# A nanobody interface on the strands of UreE

The nanobody covers a patch of β-strands and adjoining loops on the urease accessory protein UreE from Paenibacillus. This surface mixes exposed backbone groups with hydrophobic and charged side chains. All structures and binding effects described here are computed predictions, not measurements.

The target sequence, which may represent one domain, is: MIIEQIVTCLDDISPENRIQRHLEKVYLHSDDLLKRIQRVVTDHGRELGISLIQSASLNHGDVLYMDDSSLIVVEVVPEEVLAIRPRSLQEMGDIAHKLGNRHLPAQFEEDRMLVQYDYLVEDLLKQSDVPYTREKTKVKQPFRPIGHSHG

The starting nanobody is: QVQLAESGGGLVQAGGSLRLSCAASGRLSSNYWLGWFRQAPGKERDFVAGIILFSPDKYYADSVKGRFTITRDNYKNTLYLQMDSLKPEDTAVYYCKGAKISLDDESEFRVWGQGTLVTVSS

In silico complex, binder last:
Amino acid sequence: MIIEQIVTCLDDISPENRIQRHLEKVYLHSDDLLKRIQRVVTDHGRELGISLIQSASLNHGDVLYMDDSSLIVVEVVPEEVLAIRPRSLQEMGDIAHKLGNRHLPAQFEEDRMLVQYDYLVEDLLKQSDVPYTREKTKVKQPFRPIGHSHG
Amino acid sequence: QVQLAESGGGLVQAGGSLRLSCAASGRLSSNYWLGWFRQAPGKERDFVAGIILFSPDKYYADSVKGRFTITRDNYKNTLYLQMDSLKPEDTAVYYCKGAKISLDDESEFRVWGQGTLVTVSS
Repeated sequence: MIIEQIVTCLDDISPENRIQRHLEKVYLHSDDLLKRIQRVVTDHGRELGISLIQSASLNHGDVLYMDDSSLIVVEVVPEEVLAIRPRSLQEMGDIAHKLGNRHLPAQFEEDRMLVQYDYLVEDLLKQSDVPYTREKTKVKQPFRPIGHSHG
Repeated sequence: QVQLAESGGGLVQAGGSLRLSCAASGRLSSNYWLGWFRQAPGKERDFVAGIILFSPDKYYADSVKGRFTITRDNYKNTLYLQMDSLKPEDTAVYYCKGAKISLDDESEFRVWGQGTLVTVSS
């Protein structure tokens, strides 16, 4: 089976329609979400080809296949991240600038900033005395490269 | 370099039980899928049950849900399929399969065991 387009997002399917269908999951690491062309194995041991026709990325909860009886959905594998919780605007500005100068991709949430785990980044956070935690979490959207990317 | 060996097949009466074993040789990373397929005469290999090693979740074909239980002994590096309330339609060659959940290298896509025959008589 070859998947050329994302059908929809799982959250856009009603609970009734989800329950009526057999759920099959494709587990992807966050780094795999940017791959337009890849081969994967589902939680049922089924091999799939992904070959997205357009320059698209995958997200947690993307529906790759849907028929009357089944769904195939992307599930992100949990990975280690540094969750940074600056105490002030000044602290946020300082650490974001330092990480940006190192070309480290980041994601921003209302109350925290996420970066992929790296022991050198953890050392930087300790030296900067910025509150953070090392967490294992599902990174639902890809970390995008800094510098040459266009939004 | 992972190898799989099934055992525990045999002849059993309908309503009976069997336990299949799949011994894995070599190291399995948490990114491996392990599970069971079966092939009845004249049919394709059908999914039976599976796990992914980083997750506690277990996956079953609808036809075996409530009757079959998949388990793993990490210490013995062995996958088990407990088959209860067996029916004549469960008669098949049962195969253990291992695969990485991402197939980036064509040379390491999947490993199959040799198969073990389960016959359920009426």

Numbering is sequential along each chain and follows no antibody scheme. At the start, the binder's CDR3 loop forms backbone hydrogen bonds with target R39 and V41 and salt bridges with target E47. Binder W33, in CDR1, covers the target's turn from D43 to G45, while CDR2 rests against target Y27.

## The aromatic contacts and the exposed strand

The first trial combines Y to R at position 59 with D to E at position 104, and predicted affinity falls. In CDR2, arginine gains a salt bridge to target D43, but gives up the tyrosine's hydrogen bond to target Y27 and approaches the like-charged K25. In CDR3, glutamate forms a salt bridge with target K35, which aspartate only grazes. The new charge pairs apparently fail to offset the costs, and the starting design stays.

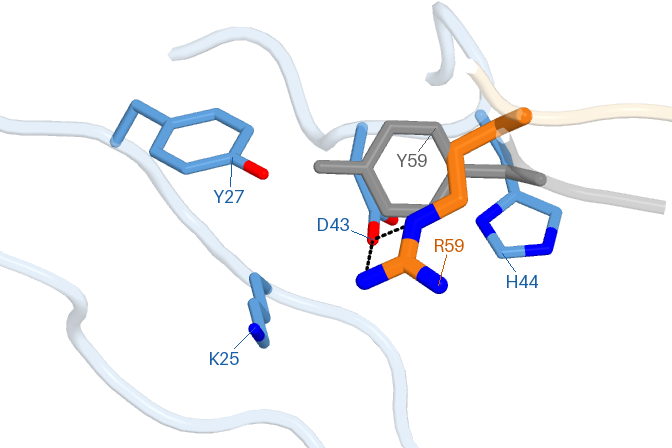
Y to R at position 59 beside target K25, Y27 and D43, with the old side chain gray, the new one orange and target residues blue. Here and below, any dashes link polar atoms that lie close in one sampled model; the description keeps to bonds found in a majority of the models.

With W to Y at position 33 and F to M at position 54, the next variant scores far below the start. Binder W33 spans target V41, D43, H44 and G45, and binder F54 lies against target Y27 and V77. The variant cannot be placed reliably, so its contacts are unknown and neither substitution can be singled out.

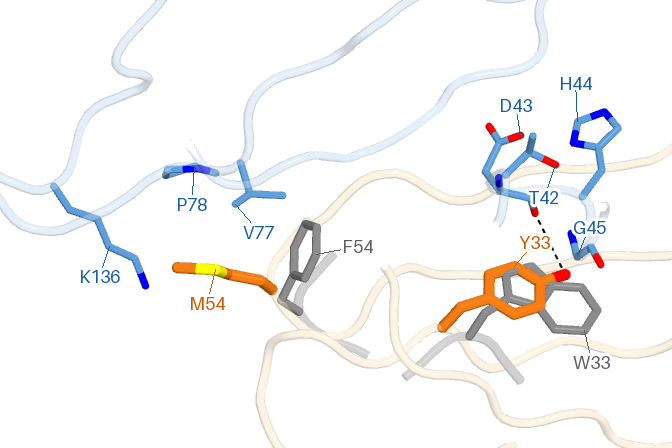
W to Y at position 33 and F to M at position 54, with target D43, H44, G45 and V77.

Y to F at position 59, together with L to H at position 103, is computed to be favorable. Phenylalanine lacks the hydroxyl that bonds to target Y27, but rests against both Y27 and D43. Histidine keeps the backbone hydrogen bond to target R39 while shedding leucine's packing on target R39, V41 and E47. Elsewhere, binder S102 gains a hydrogen bond to target Q38 and binder F109 meets target E47. The two effects cannot be separated, and both substitutions are carried forward.

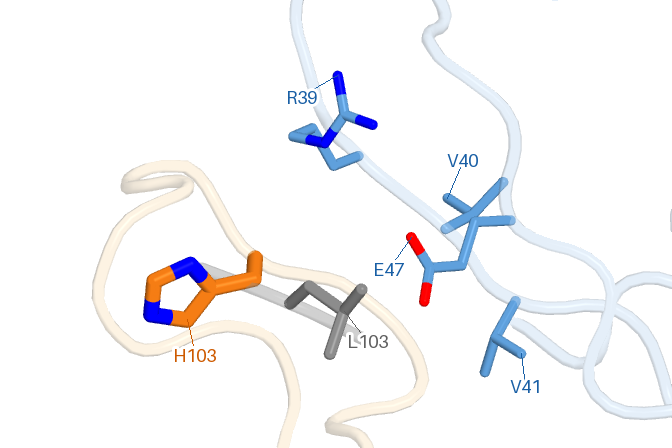
L to H at position 103, with target R39, V40, V41 and E47.

W to L at position 33, made alone, is predicted to weaken binding greatly, and leaves no dependable model of the complex. Leucine lacks both the broad ring that covers the target's turn and the ring NH that can bond to the backbone of target D43. Hydrophobicity alone therefore seems insufficient here.

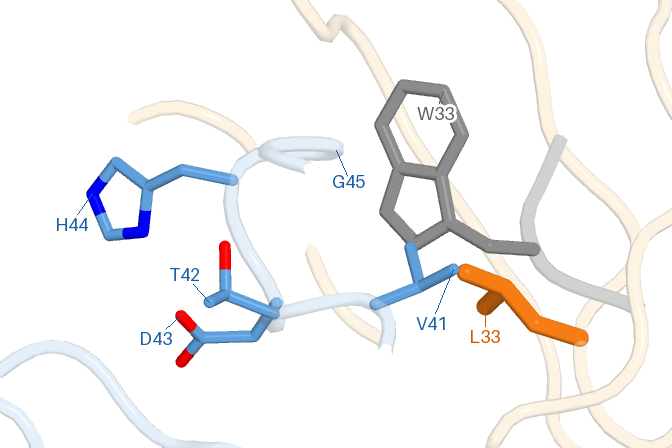
W to L at position 33, with target V41 through G45.

H to S at position 103 comes out ahead in the prediction and gives the new best design so far. The backbone hydrogen bond to target R39 persists, and binder A99 regains a contact with target V41 that disappears in the third trial. Since this position holds on through its main chain, a compact side chain may let the loop settle more easily.

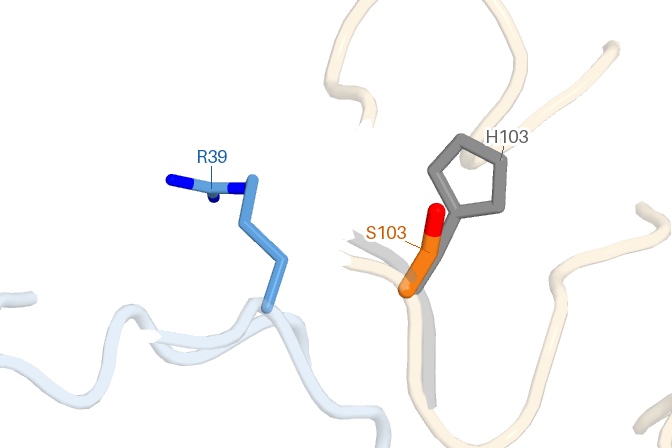
H to S at position 103, beside target R39.

## CDR3 and its neighboring loops

Predicted affinity falls with R to N at position 110. This CDR3 residue still touches target E47, but a hydrogen bond replaces its salt bridge. Although binder I101 gains packing on target V41, a neutral amide appears to be a poorer partner for the carboxylate, and arginine is retained.

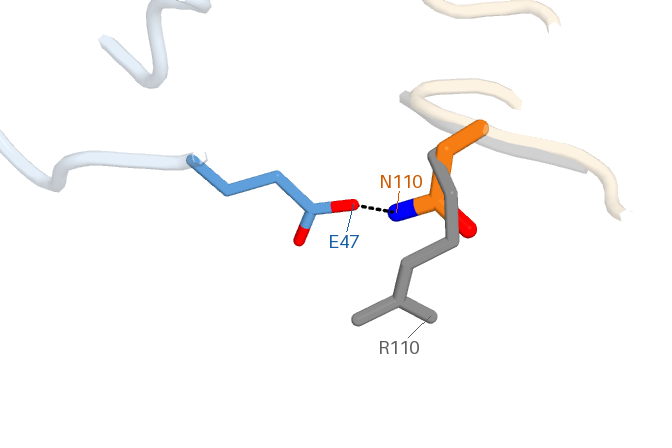
R to N at position 110, beside target E47.

The pairing of F to Y at position 54 and S to Y at position 102 is computed to be strongly unfavorable. Binder Y54 keeps target V77 but loses H29, while binder Y102 stays against target D32 without serine's hydrogen bond to Q38. A hydrogen bond from binder N31 to target H29 also disappears. Added bulk may disturb this edge of the interface, though either substitution could be responsible.

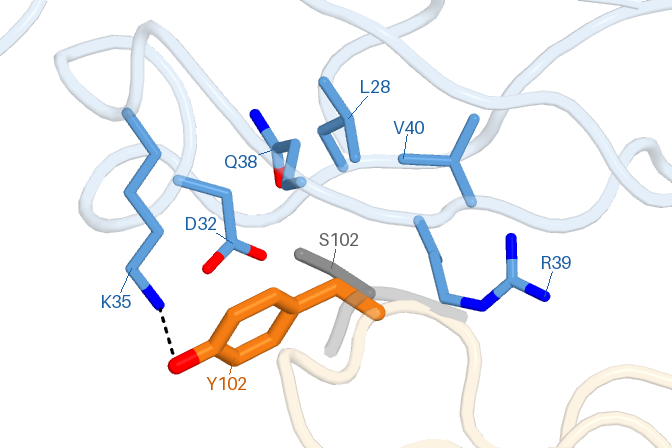
S to Y at position 102, with target D32, K35 and Q38.

A variant carrying W to H at position 33 and A to Y at position 99 comes out far behind in the prediction. Both original residues touch target V41, and no trustworthy arrangement emerges for their replacements. Reduced coverage by histidine and crowding by tyrosine are both plausible causes.

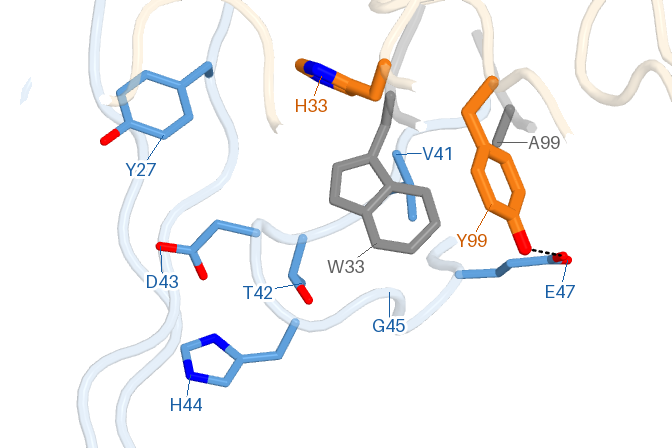
W to H at position 33 and A to Y at position 99, with target V41, D43, H44 and E47.

K to Q at position 97 with S to L at position 103 scores far below the best design so far. Binder K97 forms a salt bridge with target E47 and a hydrogen bond to the backbone of target G45. The variant's placement is uncertain, but glutamine cannot supply that charge. Leucine also reverses the earlier changes at position 103 and may share the cost.

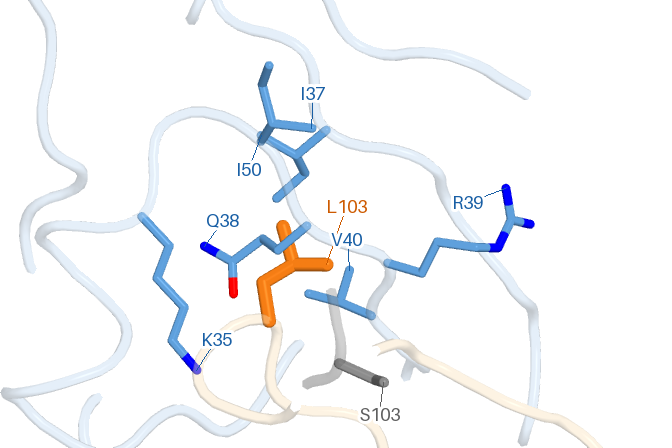
S to L at position 103, overlaid on the earlier design's pose, with target Q38, R39 and V40.

W to Y at position 33 and I to L at position 101 together leave predicted affinity about level, and neither is adopted. Tyrosine covers the same target residues as tryptophan, without the hydrogen bond to target D43. Leucine preserves the backbone bond to target V41 and adds packing on Y27. Another large aromatic can thus serve at position 33 in this setting, unlike that of the second trial, although the two substitutions may offset each other.

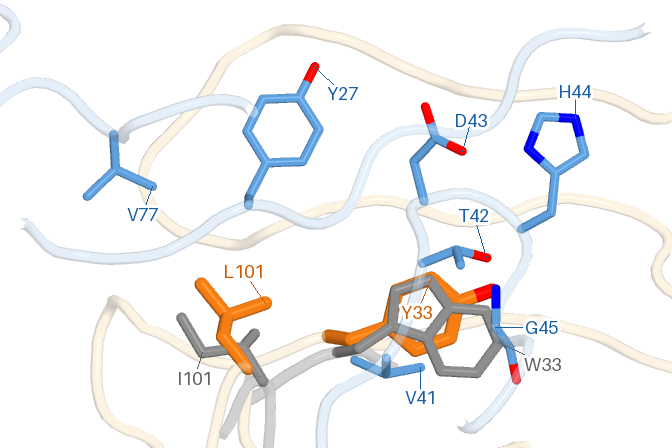
W to Y at position 33 and I to L at position 101, with target Y27, V41, D43 and H44.

Combining K to R at position 97 with K to W at position 100 is predicted to weaken binding sharply. Arginine keeps the salt bridge to target E47 but loses lysine's packing there and its bond to the target G45 backbone. Either residue at position 100 only brushes target V41, and binder F54, F59 and A99 each lose contact with part of the target. Charge alone may not suffice at position 97, though the tryptophan could also be at fault.

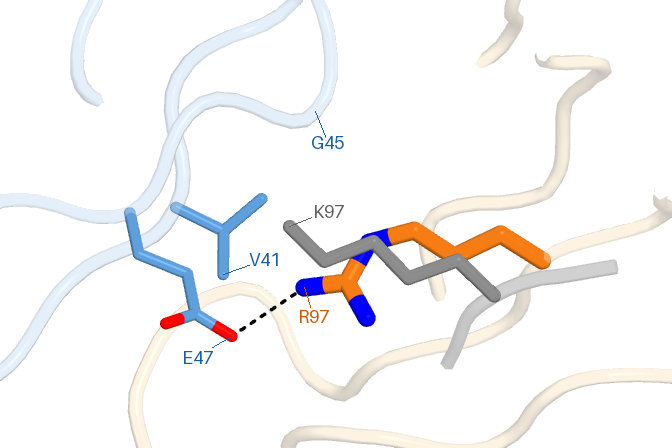
K to R at position 97, with target V41, G45 and E47.

## The surface around target Y27 and R39

Predicted affinity rises with I to L at position 52 and I to L at position 101. Binder L52 lies against target Y27, as isoleucine does. Binder L101 loses the backbone bond to target V41 and only skims the surrounding surface, while binder D104 gains packing and a salt bridge with target K35. A small shift of CDR3 may be the benefit, but the contacts at the substituted positions do not explain it. Both leucines are carried forward.

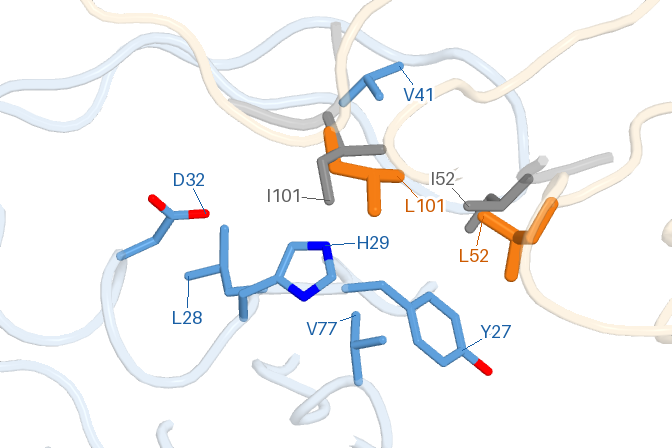
I to L at positions 52 and 101, with target Y27, H29, V41 and V77.

L to V at position 52 plus S to V at position 103 scores about the same as the best design so far, which is retained. The valines preserve, respectively, the packing on target Y27 and the backbone bond to target R39, and binder F59 regains contact with target Y27. Both positions seem to tolerate modest changes in shape.

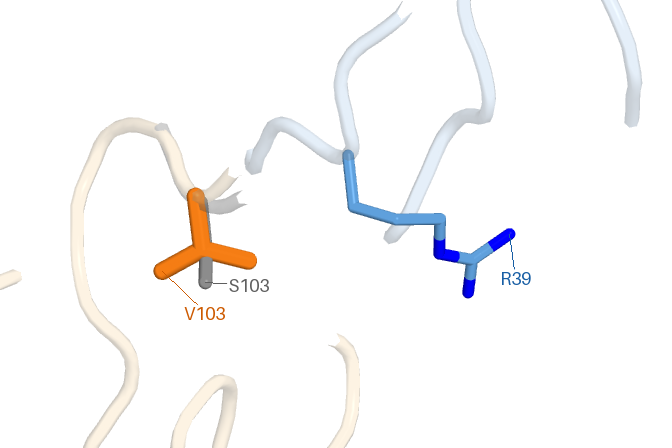
S to V at position 103, beside target R39.

The trial of S to W at position 102 and F to Y at position 109 comes out behind in the prediction. Tryptophan leaves target D32 and Q38 to lie against Y27, L28, H29 and V77. Tyrosine adds a hydrogen bond to target E47 but loses V40. Meanwhile, binder S103 loses its backbone bond to target R39, which suggests that the new contacts come at the expense of the loop's fit along the strand.

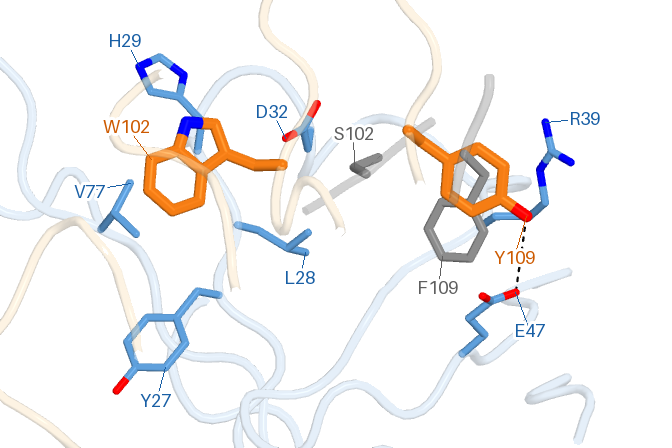
S to W at position 102 and F to Y at position 109, with target Y27, H29, R39 and E47.

## The turn and the charged flanks

W to R at position 33, accompanied by S to L at position 103, is computed to be highly unfavorable. No reliable binding geometry is found. Despite the nearby negative charge of target D43, flexible arginine may be a poor replacement for a ring lying across the turn. The contribution of leucine beside target R39 remains unresolved.

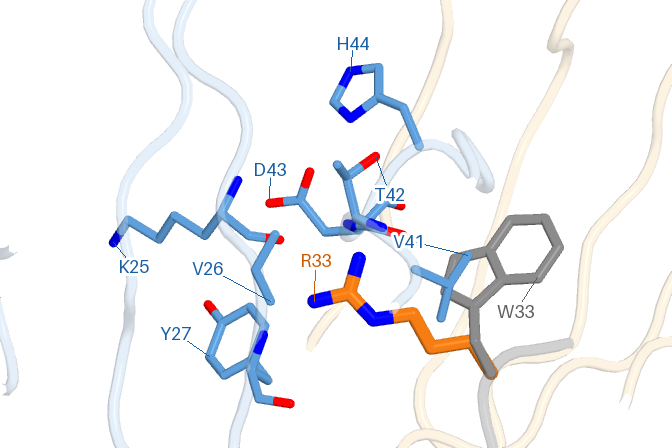
W to R at position 33, overlaid on the earlier design's pose, with target Y27, V41, D43 and H44.

With K to P at position 97 and S to R at position 102, predicted affinity falls steeply. Proline cannot reproduce lysine's bonds to target G45 and E47, and arginine puts a long side chain where serine fits against target D32 and Q38. These explanations rest on the old contacts, because the new complex is too uncertain to interpret.

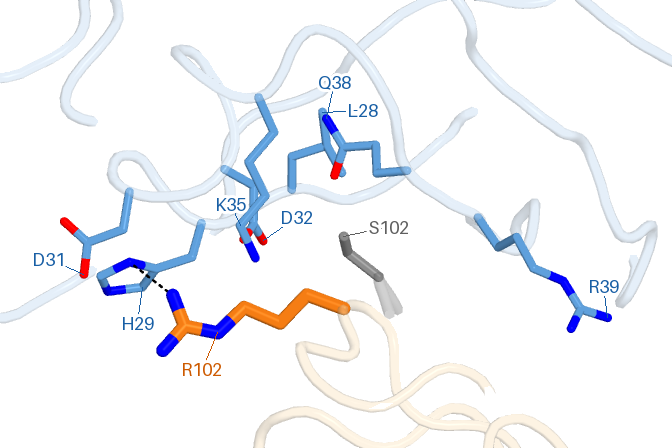
S to R at position 102, with target D32, K35, Q38 and R39.

F to V at position 54 and F to R at position 59 come out roughly even with the best design so far in the prediction, and are not kept. Valine retains target V77 but loses Y27 and P78. Arginine preserves packing on target D43 and H44 and adds a salt bridge to D43, again close to the positive target K25. Binder D104 also loses its hold on target K35, so gains and losses may cancel.

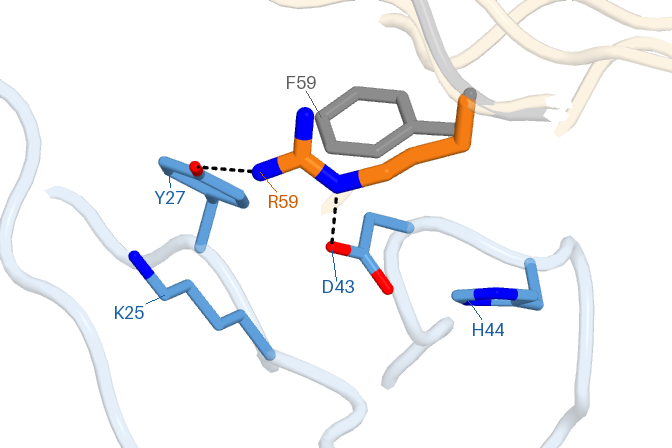
F to R at position 59, with target K25, Y27, D43 and H44.

Introducing L to K at position 52 and E to Y at position 106 is predicted to weaken binding greatly. The first puts a charge into a hydrophobic contact with target Y27, and the second removes an acidic CDR3 residue from beside target R39. Either could be costly, but the variant has no credible placement from which to judge.

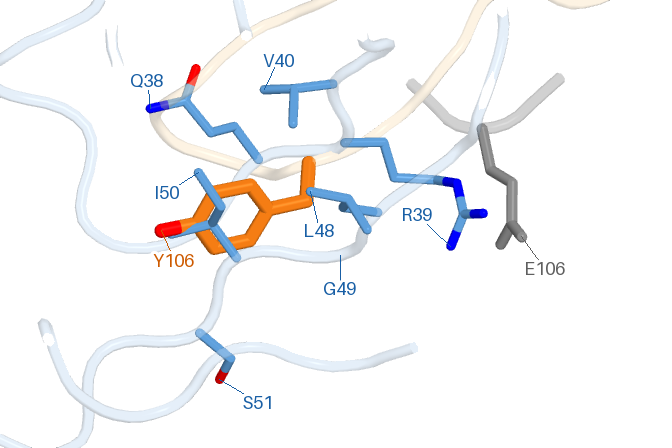
E to Y at position 106, overlaid on the earlier design's pose, with target Q38, R39 and V40.

## The interface as a whole

The best design overall comes from the twelfth trial and scores far above the start in the prediction. It carries I to L at position 52, Y to F at position 59, I to L at position 101 and L to S at position 103, and its interface is modelled with confidence.

Its sequence is: QVQLAESGGGLVQAGGSLRLSCAASGRLSSNYWLGWFRQAPGKERDFVAGILLFSPDKFYADSVKGRFTITRDNYKNTLYLQMDSLKPEDTAVYYCKGAKLSSDDESEFRVWGQGTLVTVSS

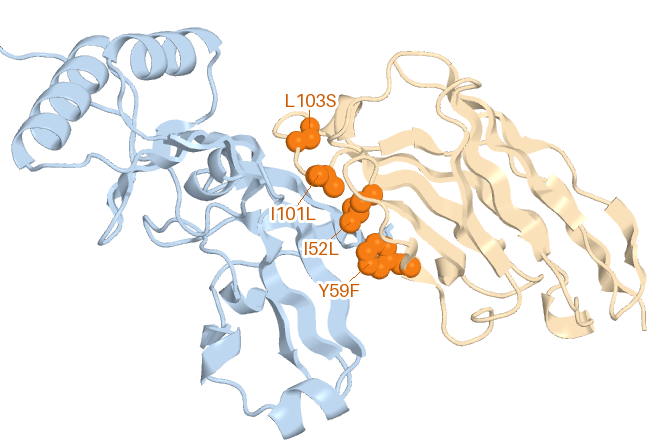
The final complex, with the target pale blue, the binder pale orange and side chains that differ from the start as orange spheres.

The predictions favor a large aromatic at binder position 33 to cover the target's D43 to G45 turn. Tryptophan is the dependable choice, while tyrosine holds level in only one pairing. They also favor positive partners for target E47, namely arginine at position 110 and lysine at position 97, which additionally reaches the target G45 backbone. The evidence for lysine comes only from paired substitutions.

Along the target's strand, the favored CDR3 has compact residues at positions 99, 102 and 103, preserving contact with target V41, the hydrogen bond to Q38 and the backbone bond to R39. Binder F109 lies across this strand, and binder D104 pairs with target K35. In CDR2, an aliphatic residue at position 52 suits target Y27, and phenylalanines serve at positions 54 and 59 without being indispensable.

The predictions argue most directly against leucine at position 33 and asparagine at position 110. Paired trials also caution against bulk at positions 99, 100 and 102, a return to leucine at 103 and a charge at 52. An added salt bridge or wider packing brings no assured gain in predicted affinity when existing contacts are lost in exchange.